Mutating a nanobody against a Burkholderiales DUF1902 domain-containing protein

The target, a DUF1902 domain-containing protein from Burkholderiales: MTDGDDDDDGDVAHADDSVPDIIESPLSQQVTRHGVTVRIEIYGDSHDRWILEVVDAENASHVWEEHFETDQQALDEALRALDEEPLEFFGRITQQPLN

The starting nanobody, numbered sequentially rather than by an antibody scheme: EVQLVESGGGLVQPGGSLRLSCAASGFTFSFSIMSWVRQAPGKGLEWIGRINPLGRTNYNPSLKSLVTISRDNSKNTLYLQMNSLRAEDTATYYCATGWGGTIRRGGLDYWGQGTTVTVSS

Every structure and binding outcome here is a prediction, with no measurement behind it.

Mutant 1. Q: The binder's Arg56, in CDR2, forms salt bridges with target Glu24 and Glu41, while Gly101 and Thr102, in CDR3, only graze the target around Val63 to Glu65. Does Arg56→Lys/Gly101→Pro/Thr102→Asn compromise recognition of the target? A: No, predicted recognition is about the same, and the starting design remains the incumbent. Lys56 keeps the salt bridges, suggesting that either positive side chain can serve. The binder shifts, leaving Pro101 and Asn102 without lasting contacts and setting its Arg104 against target Trp64, near the like charge of target Arg80.

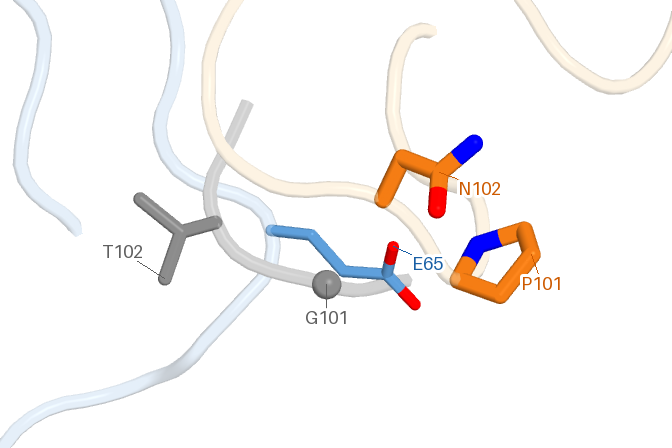
Thr102→Asn and Gly101→Pro near target Glu65, with the old binder laid onto the new pose, old side chains in gray, new ones in orange and target residues in blue. Throughout, dashed lines are the polar contacts of just the one model drawn; the description keeps to bonds found in a majority of the models.

Mutant 2. Q: The binder's Ile33, in CDR1, rests against target Val63. Is the Ile33→Leu mutant a stronger or weaker binder than the incumbent? A: Neither; it is predicted to be about on par and is not kept. Leu33 also meets target Val63, so this contact seems to accept either aliphatic shape.

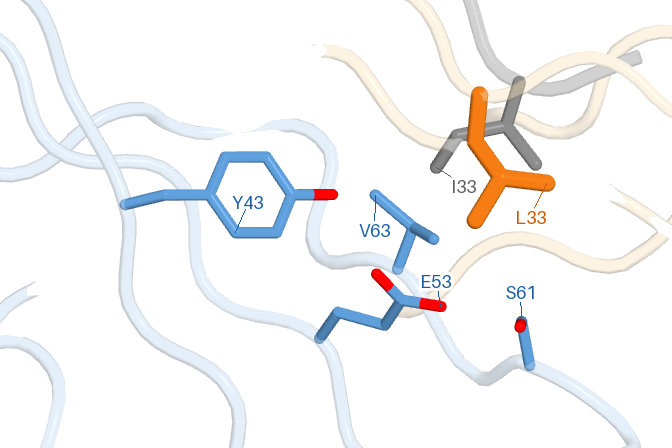
Ile33→Leu with target Tyr43, Glu53, Ser61 and Val63.

Mutant 3. Q: Binder Ile33 touches target Val63, Pro53 in CDR2 lies against target Ile22 and Tyr43, and Trp99 in CDR3 brushes target Glu65. If Ile33→Val/Pro53→Phe/Trp99→Arg were made, would you call the result a stronger or weaker binder? A: Weaker, by prediction, so the incumbent stays. The mutant cannot be placed reliably on the target. Phenylalanine may be too bulky for the proline's place, but any of the three mutations could be responsible.

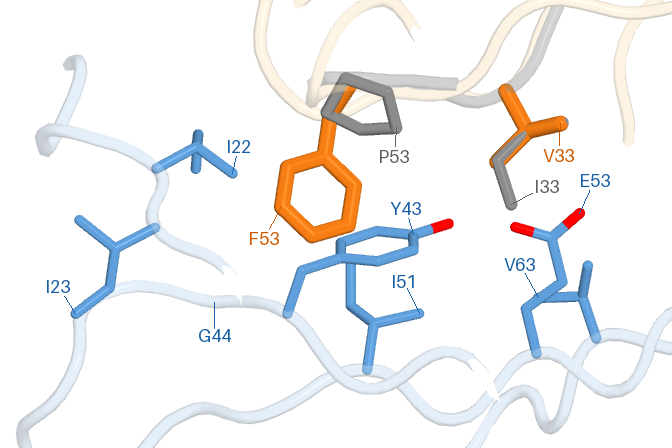
Pro53→Phe and Ile33→Val, laid onto the earlier design's pose, near target Ile22, Tyr43 and Val63.

Mutant 4. Q: The binder's Leu54, in CDR2, nestles against target Ile22, Ile23, Glu24 and Tyr43. Its Ser30, in CDR1, grazes target Ile22, and its Gly101 skims target Val63 to Glu65. True or false: Ser30→Arg/Leu54→Asn/Gly101→Glu would cost the binder some of its binding. A: True, predicted binding falls, and the mutant is dropped. No dependable arrangement of the complex emerges. Putting polar asparagine on a largely hydrophobic patch is a plausible cause, though it is not tested alone.

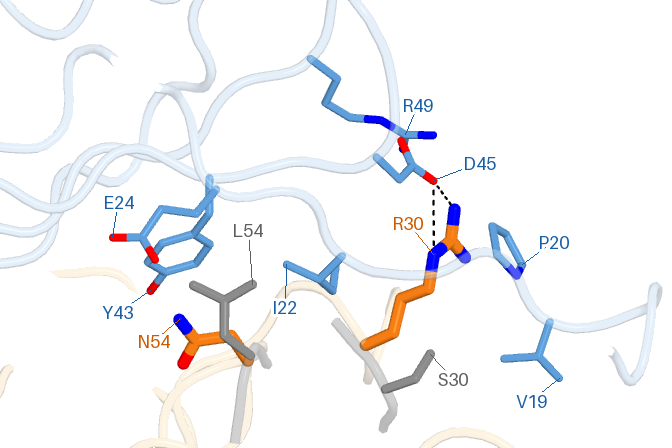
Leu54→Asn and Ser30→Arg with target Pro20, Ile22, Glu24 and Tyr43.

Mutant 5. Q: The binder's Phe31, in CDR1, lies on target Ile22, Arg49 and Ile51. In CDR3, Gly98 has no regular partner and Thr102 skims target Val63 to Glu66. Does Phe31→Arg/Gly98→Arg/Thr102→Ile compromise recognition? A: Yes, modelled recognition is compromised, and the incumbent stands. The mutant's position is too uncertain to assign contacts. Arg31 would replace an aromatic ring with a positive charge beside target Arg49, which may contribute.

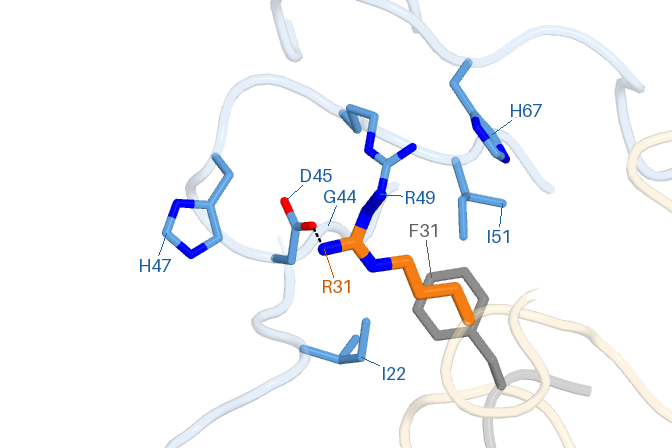
Phe31→Arg with target Ile22, Asp45, Arg49 and Ile51.

Mutant 6. Q: The binder's Leu108, in CDR3, makes no lasting contact with the target. Is the Leu108→Thr mutant a stronger or weaker binder than the incumbent? A: Far stronger, by prediction, and it becomes the incumbent. Thr108 does not engage the target either, but the binder settles differently. Its Arg50, in CDR2, gives up a salt bridge to target Glu41 and a hydrogen bond to target Ser61, instead leaning on that serine and bonding to the backbone of target Asn59. Binder Asn52 gains a hydrogen bond to target Glu53. The effect seems indirect, perhaps through the shape of CDR3, and these contacts do not explain its size.

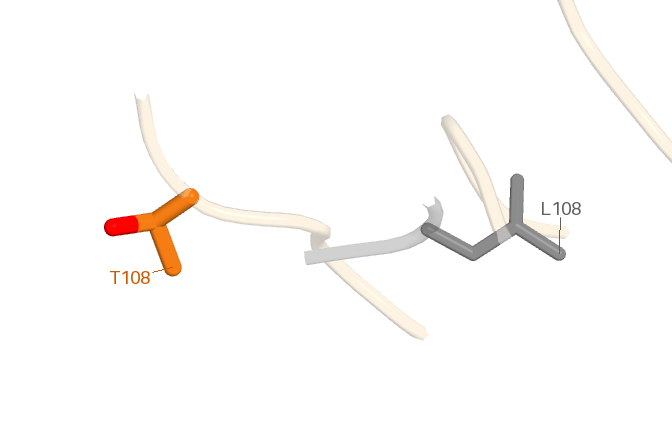
Leu108→Thr, with the old binder laid onto the new pose and no target residue close enough to draw.

Mutant 7. Q: In CDR2, Asn52 hydrogen-bonds to target Glu41 and Glu53 and touches target Tyr43, while Asn58 bonds to target Asn59. Binder Gly101 now pairs backbone to backbone with target Ser61. If Asn52→Arg/Asn58→Leu/Gly101→Tyr were made, would you call the result stronger or weaker? A: Weaker in the prediction, and it is set aside. Arg52 forms salt bridges with the same glutamates but approaches target Arg39. Leu58 hardly reaches target Asn59, while Tyr101 keeps the backbone bond. The binder shifts, parting its Pro53 from target Ile22 and its Arg56 from target Glu24. Those losses and the repulsion may outweigh the new salt bridges.

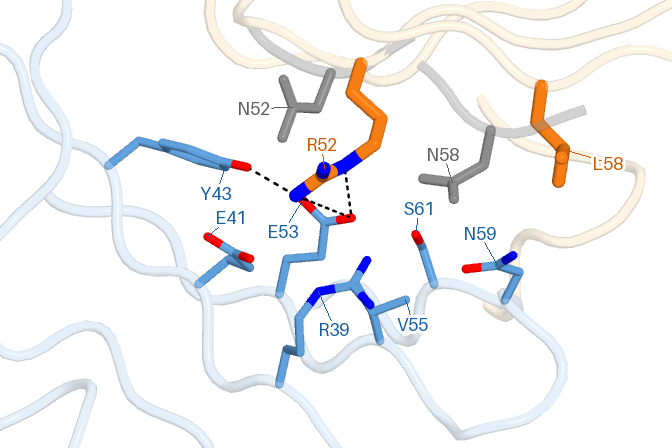
Asn52→Arg and Asn58→Leu with target Arg39, Glu41, Glu53 and Asn59.

Mutant 8. Q: Ser32 in CDR1, and Gly98 and Thr108 in CDR3, all lack a regular partner on the target. True or false: Ser32→Tyr/Gly98→Leu/Thr108→Met would cost some binding. A: True, much of the predicted binding is lost, and the incumbent stays. In a shifted pose, Leu98 reaches target Val63 and binder Arg104 meets target Trp64 and Glu85. However, binder Arg50, Asn58 and Ile103 lose contacts with target Ser61, Asn59 and His62, respectively. Removing Thr108 is a natural suspect, given its earlier effect, but added bulk at the other positions could also move the loops.

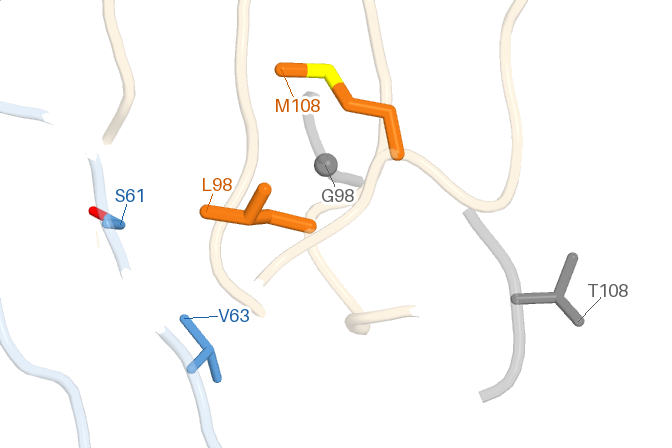
Gly98→Leu and Thr108→Met with target Ser61 and Val63, the old binder laid onto the new pose.

Mutant 9. Q: The binder's Ile103, in CDR3, pairs its backbone with target Ser61 and Val63 and rests on target His62. Does Ile103→Tyr compromise recognition? A: Yes, computed recognition suffers, so Ile103 stays. Tyr103 keeps these contacts and adds target Ala60, but CDR2 adjusts. Binder Arg50 and Asn58 lose their hydrogen bonds to target Asn59, although Arg50 gains one to target Ser61, and binder Arg56 stops packing against target Glu41. The ring may be accommodated at the expense of CDR2.

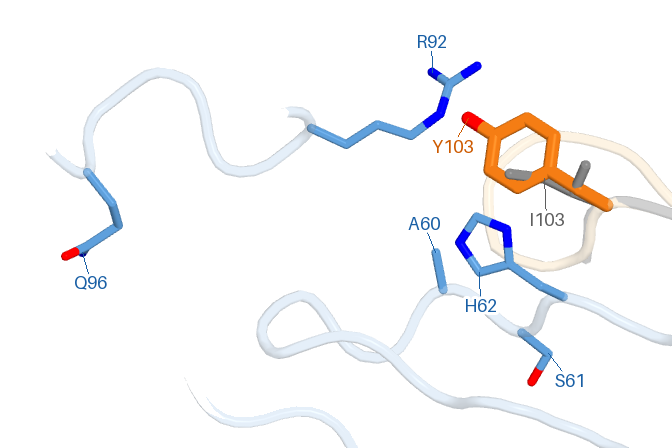
Ile103→Tyr with target Ala60, Ser61 and His62.

Mutant 10. Q: Binder Phe31 contacts target Ile22, Asp45, Arg49, Ile51 and His67, and binder Arg56 bridges target Glu24 and Glu41. Arg105, in CDR3, bonds to the backbone of target Val63 and Glu65, lies on target His62 and Trp64, and pairs with target Glu85 near Arg80. Is the Phe31→Leu/Arg56→His/Arg105→His mutant stronger or weaker than the incumbent? A: Far weaker, as modelled, and it is discarded. Leu31 no longer reaches target Ile22 or His67. His56 hydrogen-bonds to target Glu41 and His105 keeps the backbone pairing, but neither forms a salt bridge. Shorter, mostly neutral histidines probably serve this acidic surface poorly, though the smaller residue at 31 may share the blame.

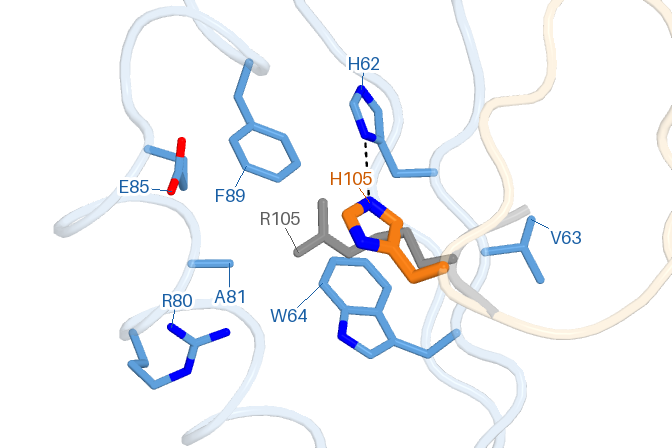
Arg105→His with target His62, Trp64, Arg80 and Glu85.

Mutant 11. Q: Thr28, in CDR1, has no lasting target contact, binder Ile33 sits against target Glu53 and Val63, and binder Thr102 grazes target Ser61 and Val63. If Thr28→Ala/Ile33→Leu/Thr102→Ile were made, would you call the result stronger or weaker? A: Stronger, by prediction, and all three mutations join Thr108 in the new incumbent. Contacts at the mutated positions are unchanged, while binder Arg50 gains a hydrogen bond to target Ser61. That leaves the gain largely unexplained. Leu33 alone made little difference in the starting design, and no single mutation can take the credit here.

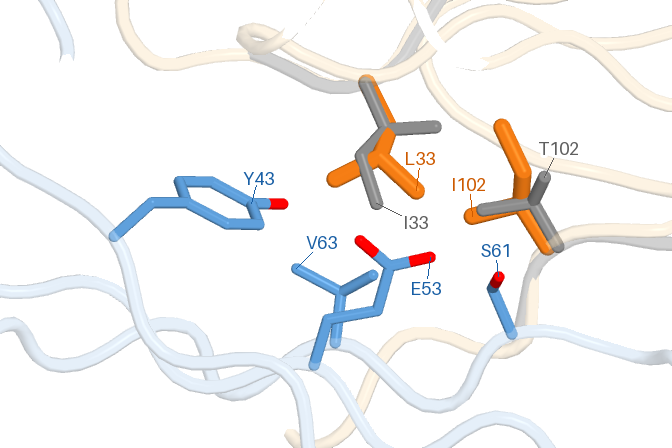
Ile33→Leu and Thr102→Ile with target Tyr43, Glu53, Ser61 and Val63.

Mutant 12. Q: Binder Phe31 now sits among target Pro20, Ile22, Gly44, Asp45, Arg49 and Ile51. Binder Asn52 bonds to target Glu41 and Glu53, and binder Arg105 holds target Val63 to Glu65 and Glu85. True or false: Phe31→Tyr/Asn52→His/Arg105→Lys would cost some binding. A: True, the predicted loss is large, and the incumbent is unchanged. The mutant finds no convincing placement. Although the substitutions look mild, at least one of these sites probably depends on exact side-chain shape or hydrogen-bond geometry.

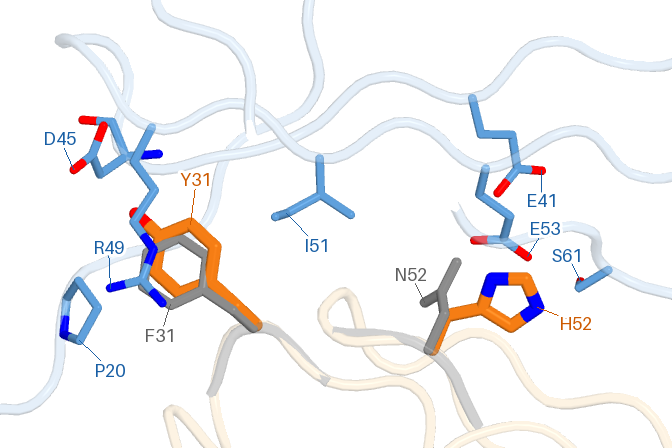
Phe31→Tyr and Asn52→His, laid onto the earlier design's pose, near target Pro20, Glu41, Arg49 and Glu53.

Mutant 13. Q: The binder's Ile102 makes only glancing contact with target Ser61 and Val63. Does Ile102→Phe compromise recognition? A: Yes, predicted recognition is severely compromised, and Ile102 stays. Phe102 presses against those residues, but neighbouring binder Gly101 loses its backbone hydrogen bond to target Ser61. The ring probably pries this part of CDR3 from the target strand, costing more than the extra packing returns.

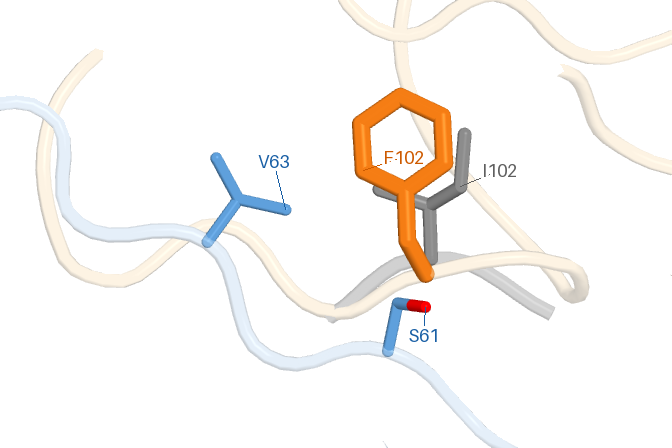
Ile102→Phe with target Ser61 and Val63.

Mutant 14. Q: Binder Arg56 bridges target Glu24 and Glu41. Binder Gly101 and Ile103 bond to the backbone of target Ser61, and Ile103 also engages target His62 and Val63. Is the Arg56→Thr/Gly101→Ile/Ile103→Asn mutant stronger or weaker than the incumbent? A: Far weaker, as computed, and it is not kept. Thr56 loses the salt bridges and the pose shifts. Ile101 lies against target Ser61 and Val63, while backbone pairing with them passes from binder position 103 to Ile102. Binder Arg104 loses its salt bridge to target Glu65, and Arg105 its backbone bond to target Val63. CDR3 appears to slip by a residue, and both the slip and the lost charge pairs probably matter.

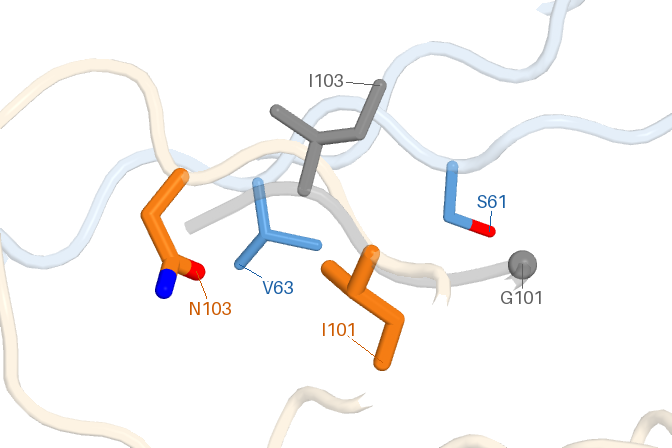
Ile103→Asn and Gly101→Ile with target Ser61 and Val63, the old binder laid onto the new pose.

Mutant 15. Q: The binder's Leu33 rests against target Glu53 and Val63. If Leu33→Asp were made, would you call the result stronger or weaker? A: Far weaker, by prediction, so Leu33 stays. Asp33 still touches target Val63 and gains a hydrogen bond to target Tyr43, but it puts a negative charge beside target Glu53, which loses its bond to binder Asn52. Repulsion and the cost of burying a carboxylate are the likely reasons.

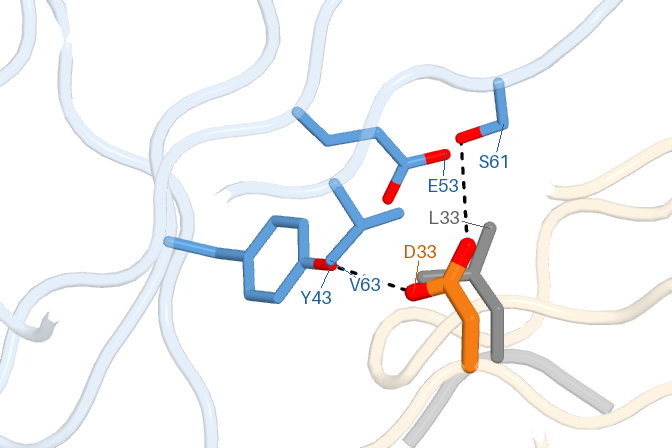
Leu33→Asp with target Tyr43, Glu53, Ser61 and Val63.

Mutant 16. Q: The binder's Arg50 hydrogen-bonds to the backbone of target Asn59, and both bonds to and leans on target Ser61. True or false: Arg50→His would cost some binding. A: False; predicted binding is retained at about the same level, and the incumbent keeps Arg50. His50 preserves only the hydrogen bond to target Ser61. Since Arg50 has no salt bridge in this pose, its charge appears dispensable.

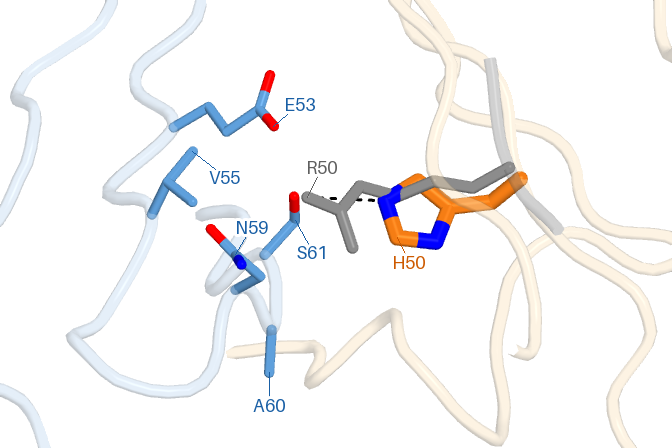
Arg50→His with target Glu53, Asn59 and Ser61.

The best design is mutant 11, which carries Thr28→Ala/Ile33→Leu/Thr102→Ile/Leu108→Thr and is predicted to bind far better than the start, with a confidently modelled interface: EVQLVESGGGLVQPGGSLRLSCAASGFAFSFSLMSWVRQAPGKGLEWIGRINPLGRTNYNPSLKSLVTISRDNSKNTLYLQMNSLRAEDTATYYCATGWGGIIRRGGTDYWGQGTTVTVSS

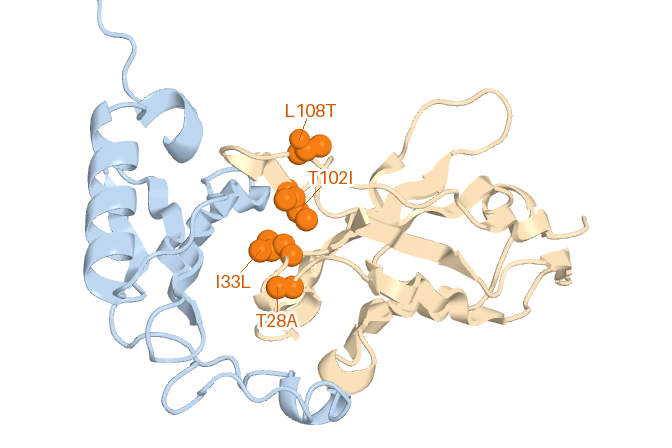
The final complex, with the target in pale blue, the binder in pale orange and the side chains that differ from the start as orange spheres.

The predictions favor a binder whose CDR3 pairs with the target backbone from Ser61 to Glu65, through binder Gly101, Ile103 and Arg105. Isoleucine fares better than the aromatic residues tried at binder positions 102 and 103, even though the rings add contacts. Threonine at 108 gives the largest predicted gain, apparently without engaging the target itself.

On the target's hydrophobic patch around Ile22, Tyr43 and Ile51, the models favor nonpolar partners, here binder Phe31, Pro53 and Leu54. The target's acidic residues are met by positive charges: binder Arg56 at target Glu24 and Glu41, Arg104 at target Glu65, and Arg105 at target Glu85. Neutral binder Asn52 bonds to target Glu41 and Glu53, where arginine comes close to target Arg39. These preferences rest on contacts and combined mutations, so they are less certain individually.

Single mutations indicate that binder position 33 suits an aliphatic side chain and that position 50 accepts histidine as well as arginine. The predictions argue against an acid beside target Glu53, against stripping the binder of its salt bridges, and against bulk that disturbs the backbone pairing of CDR3.